Substitutions in a minibinder against Naegleria acyl carrier protein

The target is acyl carrier protein from Naegleria: MLNRLARASRGIHHQISTPLIINQTRFYSNSPSYPKNVIEQKVIEILTKHDNIKTTPTGTSHLVKDLGLDSLDSAEIIHEVENEFVLEINDDVAFQLQSVPQIVEFVYKETHHH

The starting binder is: QNEEEEILRRLRRIFREFLRIRERIRKASDEEEDEDEEEIFRLIEKAFFSFILQVLRELKKKRKRQQ

Modelled complex:
């Protein structure tokens, strides 16, 4: 009985640590595979269109420190990144993506598996 | 749908009230650091982040069904 509960917990971890079924579907059919410079351009465009931007975003901008965004702005930015690149980003990871380079690297890694 | 947009508007208003309360609490602490208060504020901020993100995802799902 305890072994079955541990297996269910490990099964959850295996499904999380092996999102290959979900990621493979996204990578093969739904997720575009842009080079980093295109990803960066799209992220900068998303940021530039955001209403609460205080300064012009660049390829090195930090969302809070450089652009003056708060947590609500960050959630909206991440959602637009999810839409643009056809991704679903884990909330804990999404909360940690606080700069253009971090977003670009994450999206590149998720869409290229090299 | 206007209902989900109203939810977002209310969440933004509540978040602005949280920011005002946070500043008043920081002022009452004489702006000396209080790491426990700052951790609580960060947890609340993360909760708002997660709620907003989830509402936006649900709006996308409803729009796709209505098309």
């Amino acid at each position: 009985m305890l072994n079955r509960l541990a297996r269910a917990s490990r099964g959850i971890h295996h499904q999380i640590s092996t999102p290959l079924i979900i990621n493979q579907t996204r990578f093969y059919s739904n997720s575009p595979s842009y080079p980093k410079n295109v990803i960066e351009q799209k992220v900068i465009e998303i940021l530039t269109k955001h209403d609460n931007i205080k300064t012009t975003p660049t390829g090195t901008s930090h969302l809070v420190k450089d652009l003056g965004l708060d947590s609500l702005d960050s959630a909206e930015i991440i959602h637009e990144v999810e839409n643009e690149f056809v991704l679903e980003i884990n909330d804990d990871v999404a909360f940690q993506l606080q700069s253009v380079p971090q977003i670009v690297e994450f999206v590149y890694k998720e869409t290229h598996h090299h | 749908q206007n209902e989900e947009e109203e939810i977002l508007r209310r969440l933004r208003r509540i978040f602005r009230e949280f920011l005002r309360i946070r500043e008043r609490i920081r002022k009452a602490s004489d702006e000396e650091e209080d790491e426990d208060e700052e951790e609580i504020f960060r947890l609340i901020e993360k909760a708002f982040f997660s709620f907003i993100l989830q509402v936006l995802r649900e709006l996308k799902k409803k729009r796709k069904r209505q098309q």

Every structure and every change in binding described here comes from prediction, not measurement.

In round 1, does changing the binder's phenylalanine 49 to glutamate reduce its affinity for the target? Phe49, on the binder's second helix, rests against the target's Ser74, Ala75, Ala94 and Phe95.

Result: Yes, predicted affinity falls sharply, and the variant has no reliable docked position. The likely reason is that a large nonpolar ring suits this mostly nonpolar patch, whereas a carboxylate is costly to bury, especially near the target's acidic residues. The starting binder remains the parent sequence, the best design so far, against which each new variant is compared.

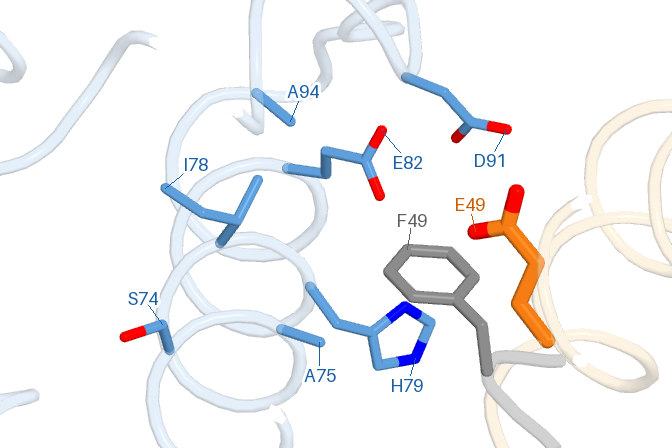
Phenylalanine 49 to glutamate, with the old side chain in gray, the new one in orange and target residues, including Ser74, Ala75 and Ala94, in blue. In every panel, a dashed line is a polar contact in that particular model; the discussion ignores those that don't recur across predictions.

For round 2, imagine a binder that differs from the parent sequence only by glutamate 45 to methionine. Glu45, on the second helix, lies against the target's Ser71 and hydrogen bonds to it. How would the affinity compare?

Result: Predicted affinity is much lower, with no convincing placement on the target. Methionine has a similar reach but is a poor hydrogen bond partner, so the lost bond to Ser71 is a plausible cause.

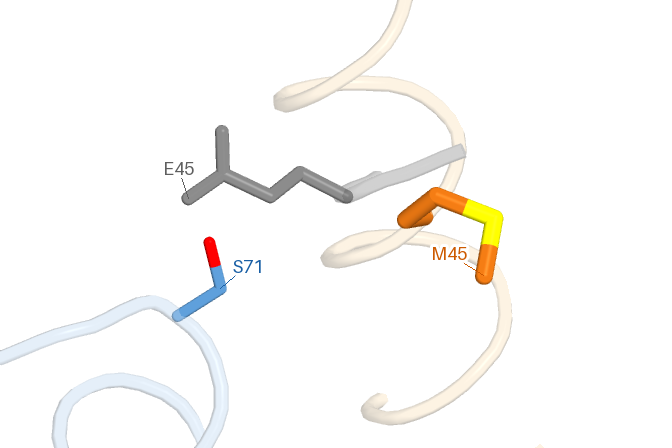
Glutamate 45 to methionine beside the target's Ser71, with the variant overlaid on the parent's pose.

Round 3 changes lysine 61 to arginine, at a second-helix position with no lasting target contact. What does that do to binding?

Result: It has essentially no predicted effect. Arg61 also stays clear of the target and keeps the positive charge. Elsewhere, the binder's Phe15 now touches the target's Ser71, and its Ser50 touches Asp91, without apparent benefit. The parent keeps Lys61.

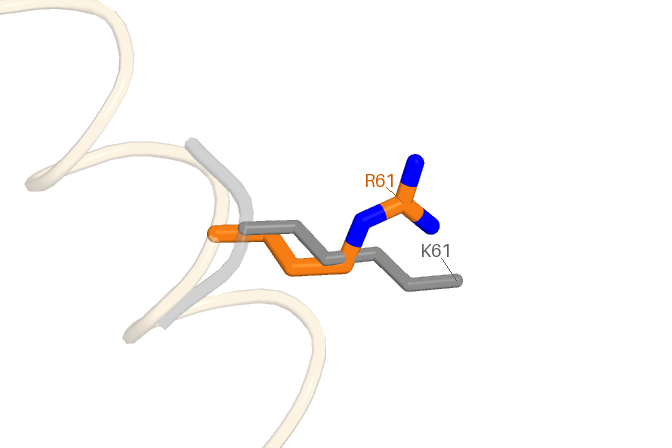
Lysine 61 to arginine, with no target residue near enough to draw.

Round 4 pairs phenylalanine 49 to threonine with arginine 57 to tyrosine. Phe49 covers the patch around the target's Ala75 and Phe95. Arg57, further along the same helix, forms salt bridges with the target's Glu82 and Asp91 and a hydrogen bond to the backbone of Ile89. Is the pair expected to enhance or reduce affinity?

Result: It is expected to reduce it greatly, and no dependable complex emerges. Threonine is probably too small to replace the ring, and tyrosine cannot form salt bridges. Either loss could be responsible.

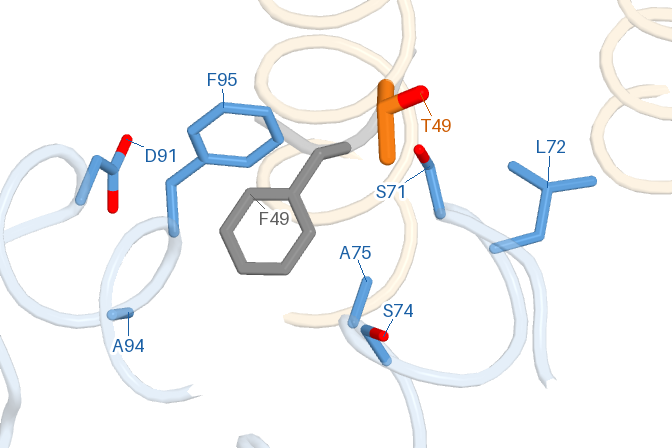
Phenylalanine 49 to threonine, with the variant overlaid on the parent's pose, among target residues including Ser74, Ala75, Ala94 and Phe95.

In round 5, do isoleucine 7 to arginine and glutamate 35 to proline together reduce affinity? Ile7 is on the first helix and Glu35 on the second, and neither holds a contact with the target.

Result: No, they raise predicted affinity, and this variant becomes the parent sequence. Neither new residue engages the target, but the first helix sits a little differently: Phe15 trades the target's Asp70 for Ser71, while the binder's Arg16 meets Leu72 and its Leu19 meets Asp70. Both substitutions make the binder less negative, which may suit this acidic site, and proline may help define the start of the second helix. Their contributions cannot be separated.

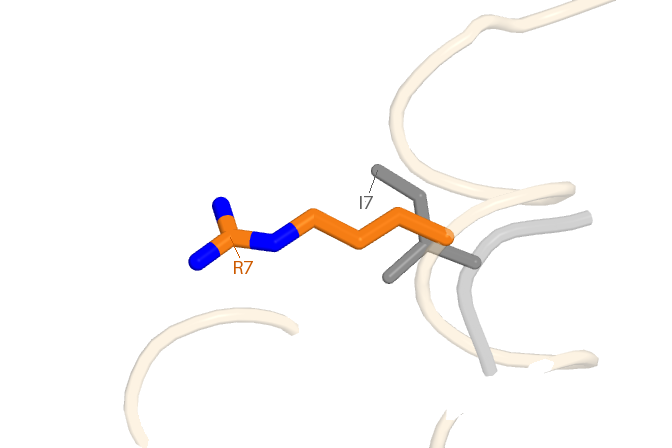
Isoleucine 7 to arginine, with no target residue close enough to show.

For round 6, picture the new parent with arginine 42 to histidine and arginine 57 to leucine, both on the second helix. Arg42 leans on the target's Phe95, while Arg57 pairs with Glu82 and Asp91 and bonds to the Ile89 backbone. How would this version compare?

Result: Its predicted affinity is far lower, and its position on the target becomes uncertain. Leucine offers the acidic cluster neither charge nor hydrogen bonds, and the shorter histidine may not reach Phe95. Both variants lacking Arg57 fare badly, which suggests that it matters, although each carries another substitution.

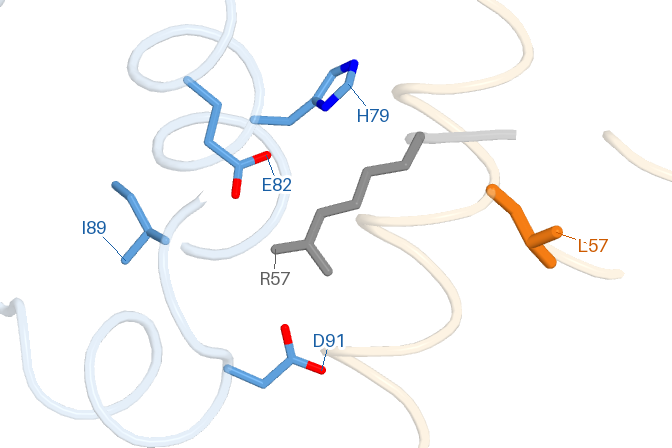
Arginine 57 to leucine near the target's His79, Glu82, Ile89 and Asp91, with the variant overlaid on the parent's pose.

Round 7 combines glutamate 45 to alanine with lysine 46 to valine. In this parent, Glu45 hydrogen bonds to the target's Ser71 and also touches Phe95. Lys46 lies along Phe95 and forms a salt bridge with Asp92. What happens to binding?

Result: Predicted binding is severely impaired, with no trustworthy docking. These short nonpolar side chains can make neither the hydrogen bond nor the salt bridge, and valine is also less comfortable in a helix. This round alone cannot tell us which loss counts most.

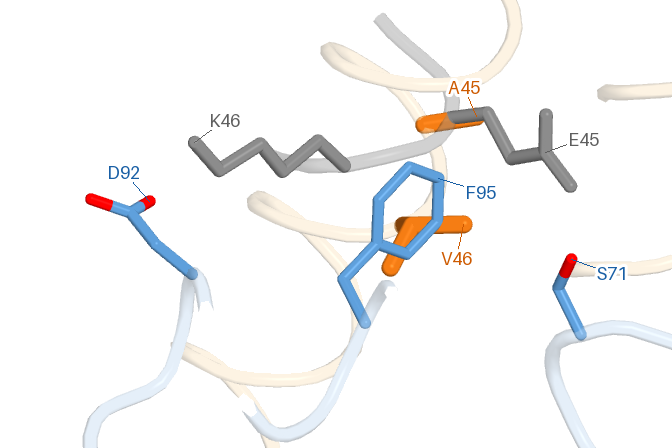
Glutamate 45 to alanine and lysine 46 to valine by the target's Ser71, Asp92 and Phe95, with the variant overlaid on the parent's pose.

Round 8 makes glutamate 45 to phenylalanine and serine 50 to histidine. Glu45 bonds to the target's Ser71, and Ser50, on the same helix, sits against Asp91 and hydrogen bonds to it. Should we expect enhancement or reduction?

Result: A large reduction is expected, and the binder again finds no settled place. A phenyl ring cannot replace the bond to Ser71, and histidine may be too bulky for the space beside Asp91. The effect of His50 by itself is unknown.

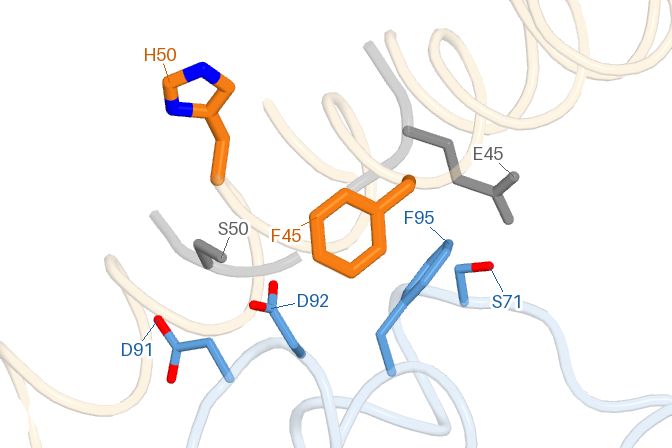
Glutamate 45 to phenylalanine and serine 50 to histidine near the target's Ser71, Asp91, Asp92 and Phe95, with the variant overlaid on the parent's pose.

In round 9, does glutamate 45 to alanine on its own reduce affinity? The residue being replaced is again the one touching the target's Ser71 and Phe95.

Result: Yes, predicted affinity drops steeply, leaving no credible complex. This substitution is enough to account for round 7, which therefore says little about Lys46. Small, flexible and aromatic replacements have now all done poorly at position 45, and their shared inability to make glutamate's hydrogen bond is the simplest explanation.

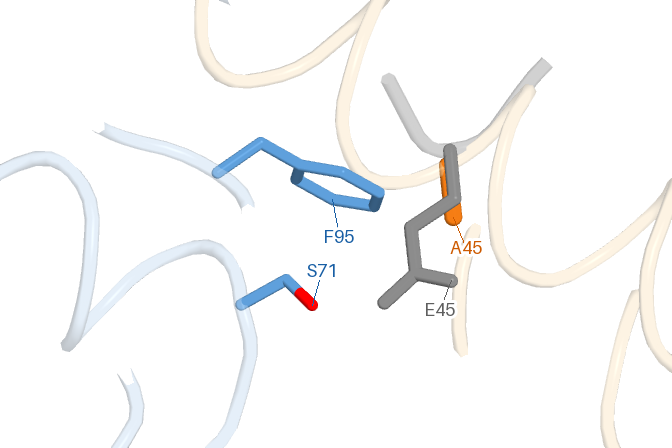
Glutamate 45 to alanine beside the target's Ser71 and Phe95, with the variant overlaid on the parent's pose.

For round 10, suppose the only difference is phenylalanine 51 to glutamine. Phe51 lies on the second helix and has no persistent contact with the target. Where would affinity stand?

Result: It is predicted to be higher, and Gln51 is carried into the parent sequence. Glutamine does not engage the target either, so the contacts do not explain the gain. A polar, helix-friendly residue may simply suit this position better than a greasy ring.

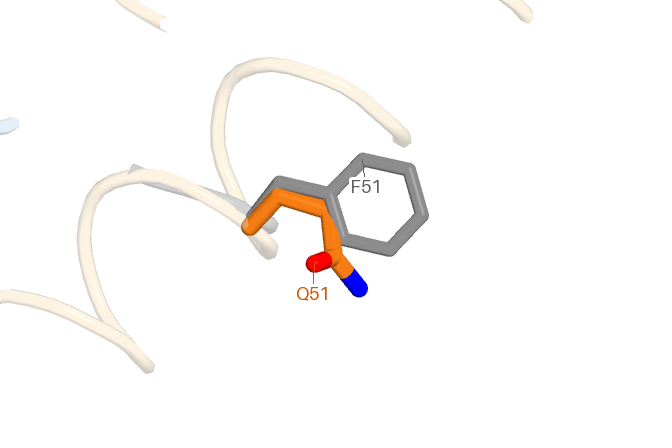
Phenylalanine 51 to glutamine, with no target residue within drawing range.

Round 11 joins alanine 47 to serine with lysine 61 to arginine, two second-helix positions that make no regular target contact. How does binding respond?

Result: Predicted binding is impaired, and the parent stands. Both new residues remain off the interface. Arg61 was neutral in an earlier parent, so suspicion falls on serine, which favors helices less than alanine does, but Ser47 is not tested alone.

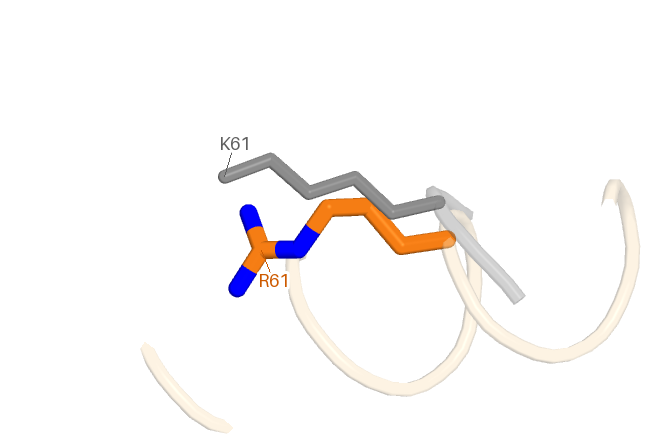
Lysine 61 to arginine, with no target residue nearby to display.

Round 12 changes leucine 56 to methionine. Leu56, on the second helix, nestles against the target's Glu76 and His79. Is this likely to be enhancing or reducing?

Result: It is expected to be neither. Met56 keeps those contacts and also reaches the target's Ala75. The site seems to accept either nonpolar side chain, and an added contact need not bring a gain. Leu56 stays.

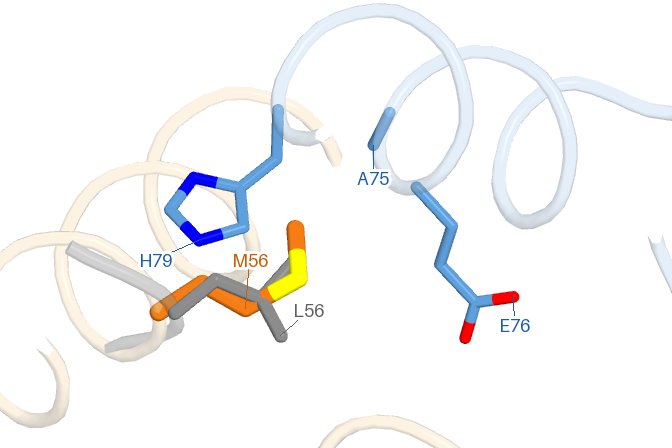
Leucine 56 to methionine against the target's Ala75, Glu76 and His79.

In round 13, does glutamate 58 to glutamine reduce affinity? Glu58 follows Arg57 on the second helix but has no stable contact with the target.

Result: No, predicted affinity stays about where it was, and the substitution is not kept. Gln58 is likewise out of contact. Evidently, making the binder less negative does not help at every position.

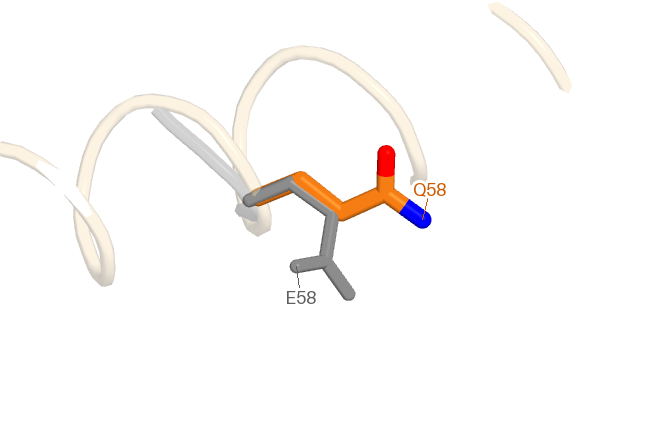
Glutamate 58 to glutamine, with no target residue close enough to appear.

For round 14, consider the parent with just phenylalanine 15 to tryptophan. Phe15, on the first helix, presses against the target's Ser71 and Leu72. How would the two binders compare?

Result: The variant has much lower predicted affinity. Trp15 keeps Leu72 but loses Ser71. The binder's Arg16 also stops resting on Leu72, Leu19 leaves Asp70, and Ser50 loses its hydrogen bond to Asp91. The larger ring probably fits poorly and shifts the binder, disturbing contacts on both helices.

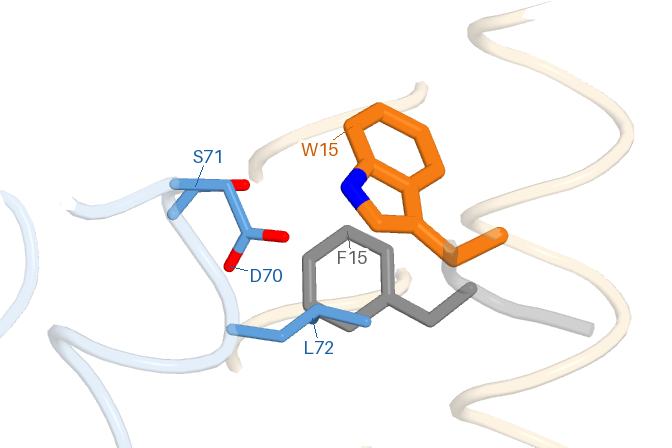
Phenylalanine 15 to tryptophan near the target's Asp70, Ser71 and Leu72.

Round 15 brings arginine 12 to tryptophan and arginine 16 to valine. Both first-helix arginines lie against the target's Leu72, with Arg12 forming a salt bridge to Glu76 and Arg16 one to Asp73. What is the effect on binding?

Result: It is predicted to suffer badly. Trp12 touches Ser71 and Leu72, but Val16 has no lasting contact, and the salt bridges are gone. The binder's Leu19 loses Asp70, Ser50 its bond to Asp91, and Leu53 its contact with Ala75. Arginine likely suits this surface because its stem can cover Leu72 while its tip reaches an acid, though the blame cannot be divided between the two positions.

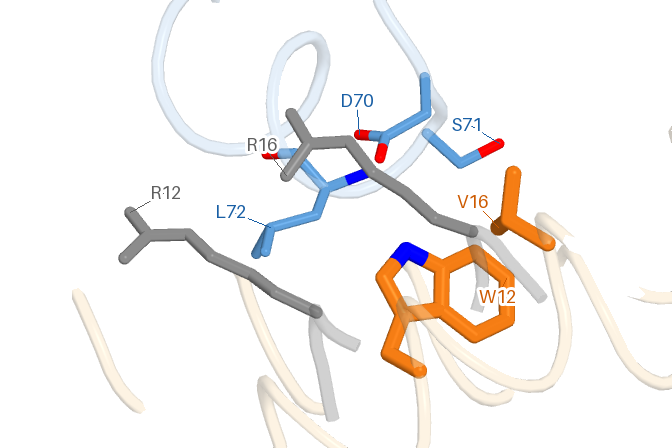
Arginine 12 to tryptophan and arginine 16 to valine near the target's Asp70, Ser71 and Leu72, with the parent binder overlaid on the new pose.

Round 16 couples phenylalanine 15 to leucine with arginine 16 to threonine. Phe15 contacts the target's Ser71 and Leu72, and Arg16 contacts Leu72 and pairs with Asp73. Would this enhance or reduce affinity?

Result: It is expected to reduce it heavily. Leu15 retains only Leu72, which Thr16 merely grazes. The salt bridge to Asp73 disappears, as does the bond from the binder's Ser50 to Asp91. Reduced coverage and lost charge may both contribute.

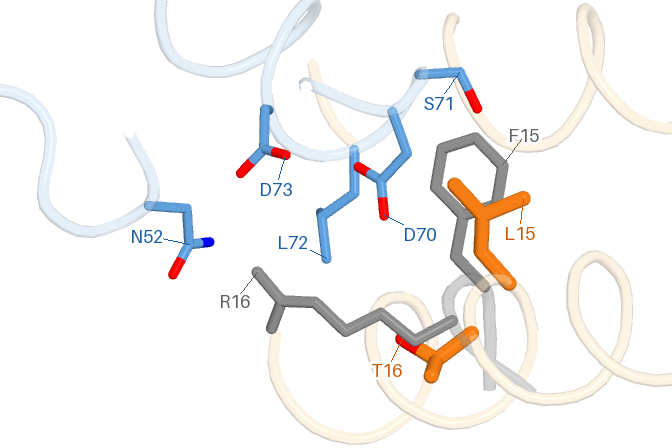
Phenylalanine 15 to leucine and arginine 16 to threonine beside target residues including Ser71, Leu72 and Asp73.

In round 17, does phenylalanine 15 to serine, alone at that site against the target's Ser71 and Leu72, reduce affinity?

Result: Yes, the predicted loss is large. Ser15 still touches Leu72 but not Ser71, while the binder's Arg16 no longer lies on Leu72 and Leu53 slips from Ile78. Larger and smaller replacements all lose Ser71, suggesting that phenylalanine's particular size and shape matter here.

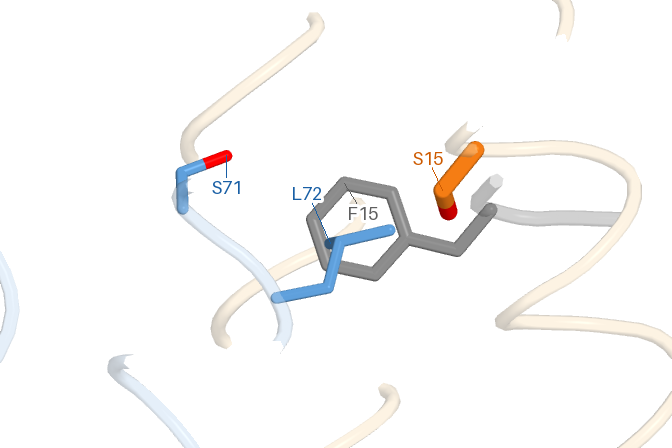
Phenylalanine 15 to serine next to the target's Ser71 and Leu72.

For round 18, imagine changing only leucine 19 to methionine. Leu19, on the first helix, rests on the target's loop residue Asp70. How would affinity compare with the parent's?

Result: It is predicted to be far lower. Met19 holds no contact with the target, Arg16 loses its packing on Leu72, and Leu53 loses Ala75. Branched leucine may steady this edge of the interface better than flexible methionine can. The same exchange was harmless at position 56, so how conservative a substitution is depends on its site.

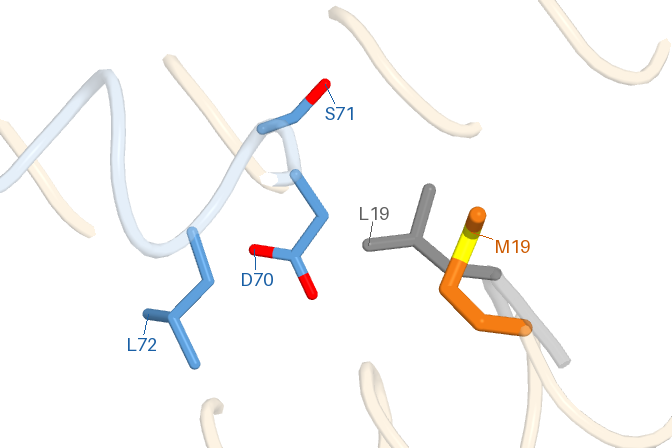
Leucine 19 to methionine near the target's Asp70, Ser71 and Leu72.

The best design overall is the one from round 10, carrying isoleucine 7 to arginine, glutamate 35 to proline and phenylalanine 51 to glutamine. It is predicted to bind far better than the starting binder, with a confidently modelled interface, although none of these residues steadily touches the target.

Its sequence is: QNEEEERLRRLRRIFREFLRIRERIRKASDEEEDPDEEEIFRLIEKAFFSQILQVLRELKKKRKRQQ

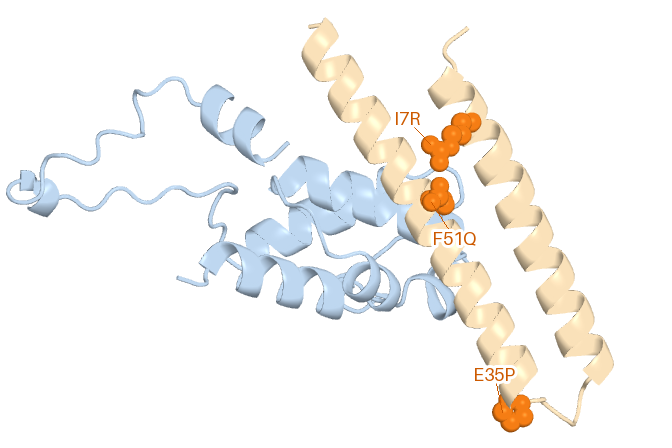
The whole final complex, with the target in pale blue, the binder in pale orange and the side chains that differ from the start as orange spheres.

What, then, does this target want from a binder? The predictions favor a nonpolar center bordered by polar and positive side chains. The clearest preferences are for the binder's Phe49 on the target's Ala75, Ala94 and Phe95, Phe15 against Ser71 and Leu72, Leu19 at Asp70, and Glu45 hydrogen bonding to Ser71. The binder's Ile52, Leu53 and Leu56 complete the packing along the target's helix from Leu72 to His79, with methionine tolerated at 56.

Around that center, the modelled interface pairs the binder's Arg12 with Glu76, Arg16 with Asp73, Lys46 with Asp92, and Arg57 with Glu82, Glu88 and Asp91. Its Arg42 rests on Phe95, Ser50 bonds to Asp91, and Lys60 bonds to Asn83. These look worth keeping, though none is changed in isolation. The predictions argue against burying a charge at 49, making 45 nonpolar, resizing 15, putting methionine at 19 or stripping away the arginines that face the target's acids. They favor preserving this contact surface and seeking gains at positions outside it.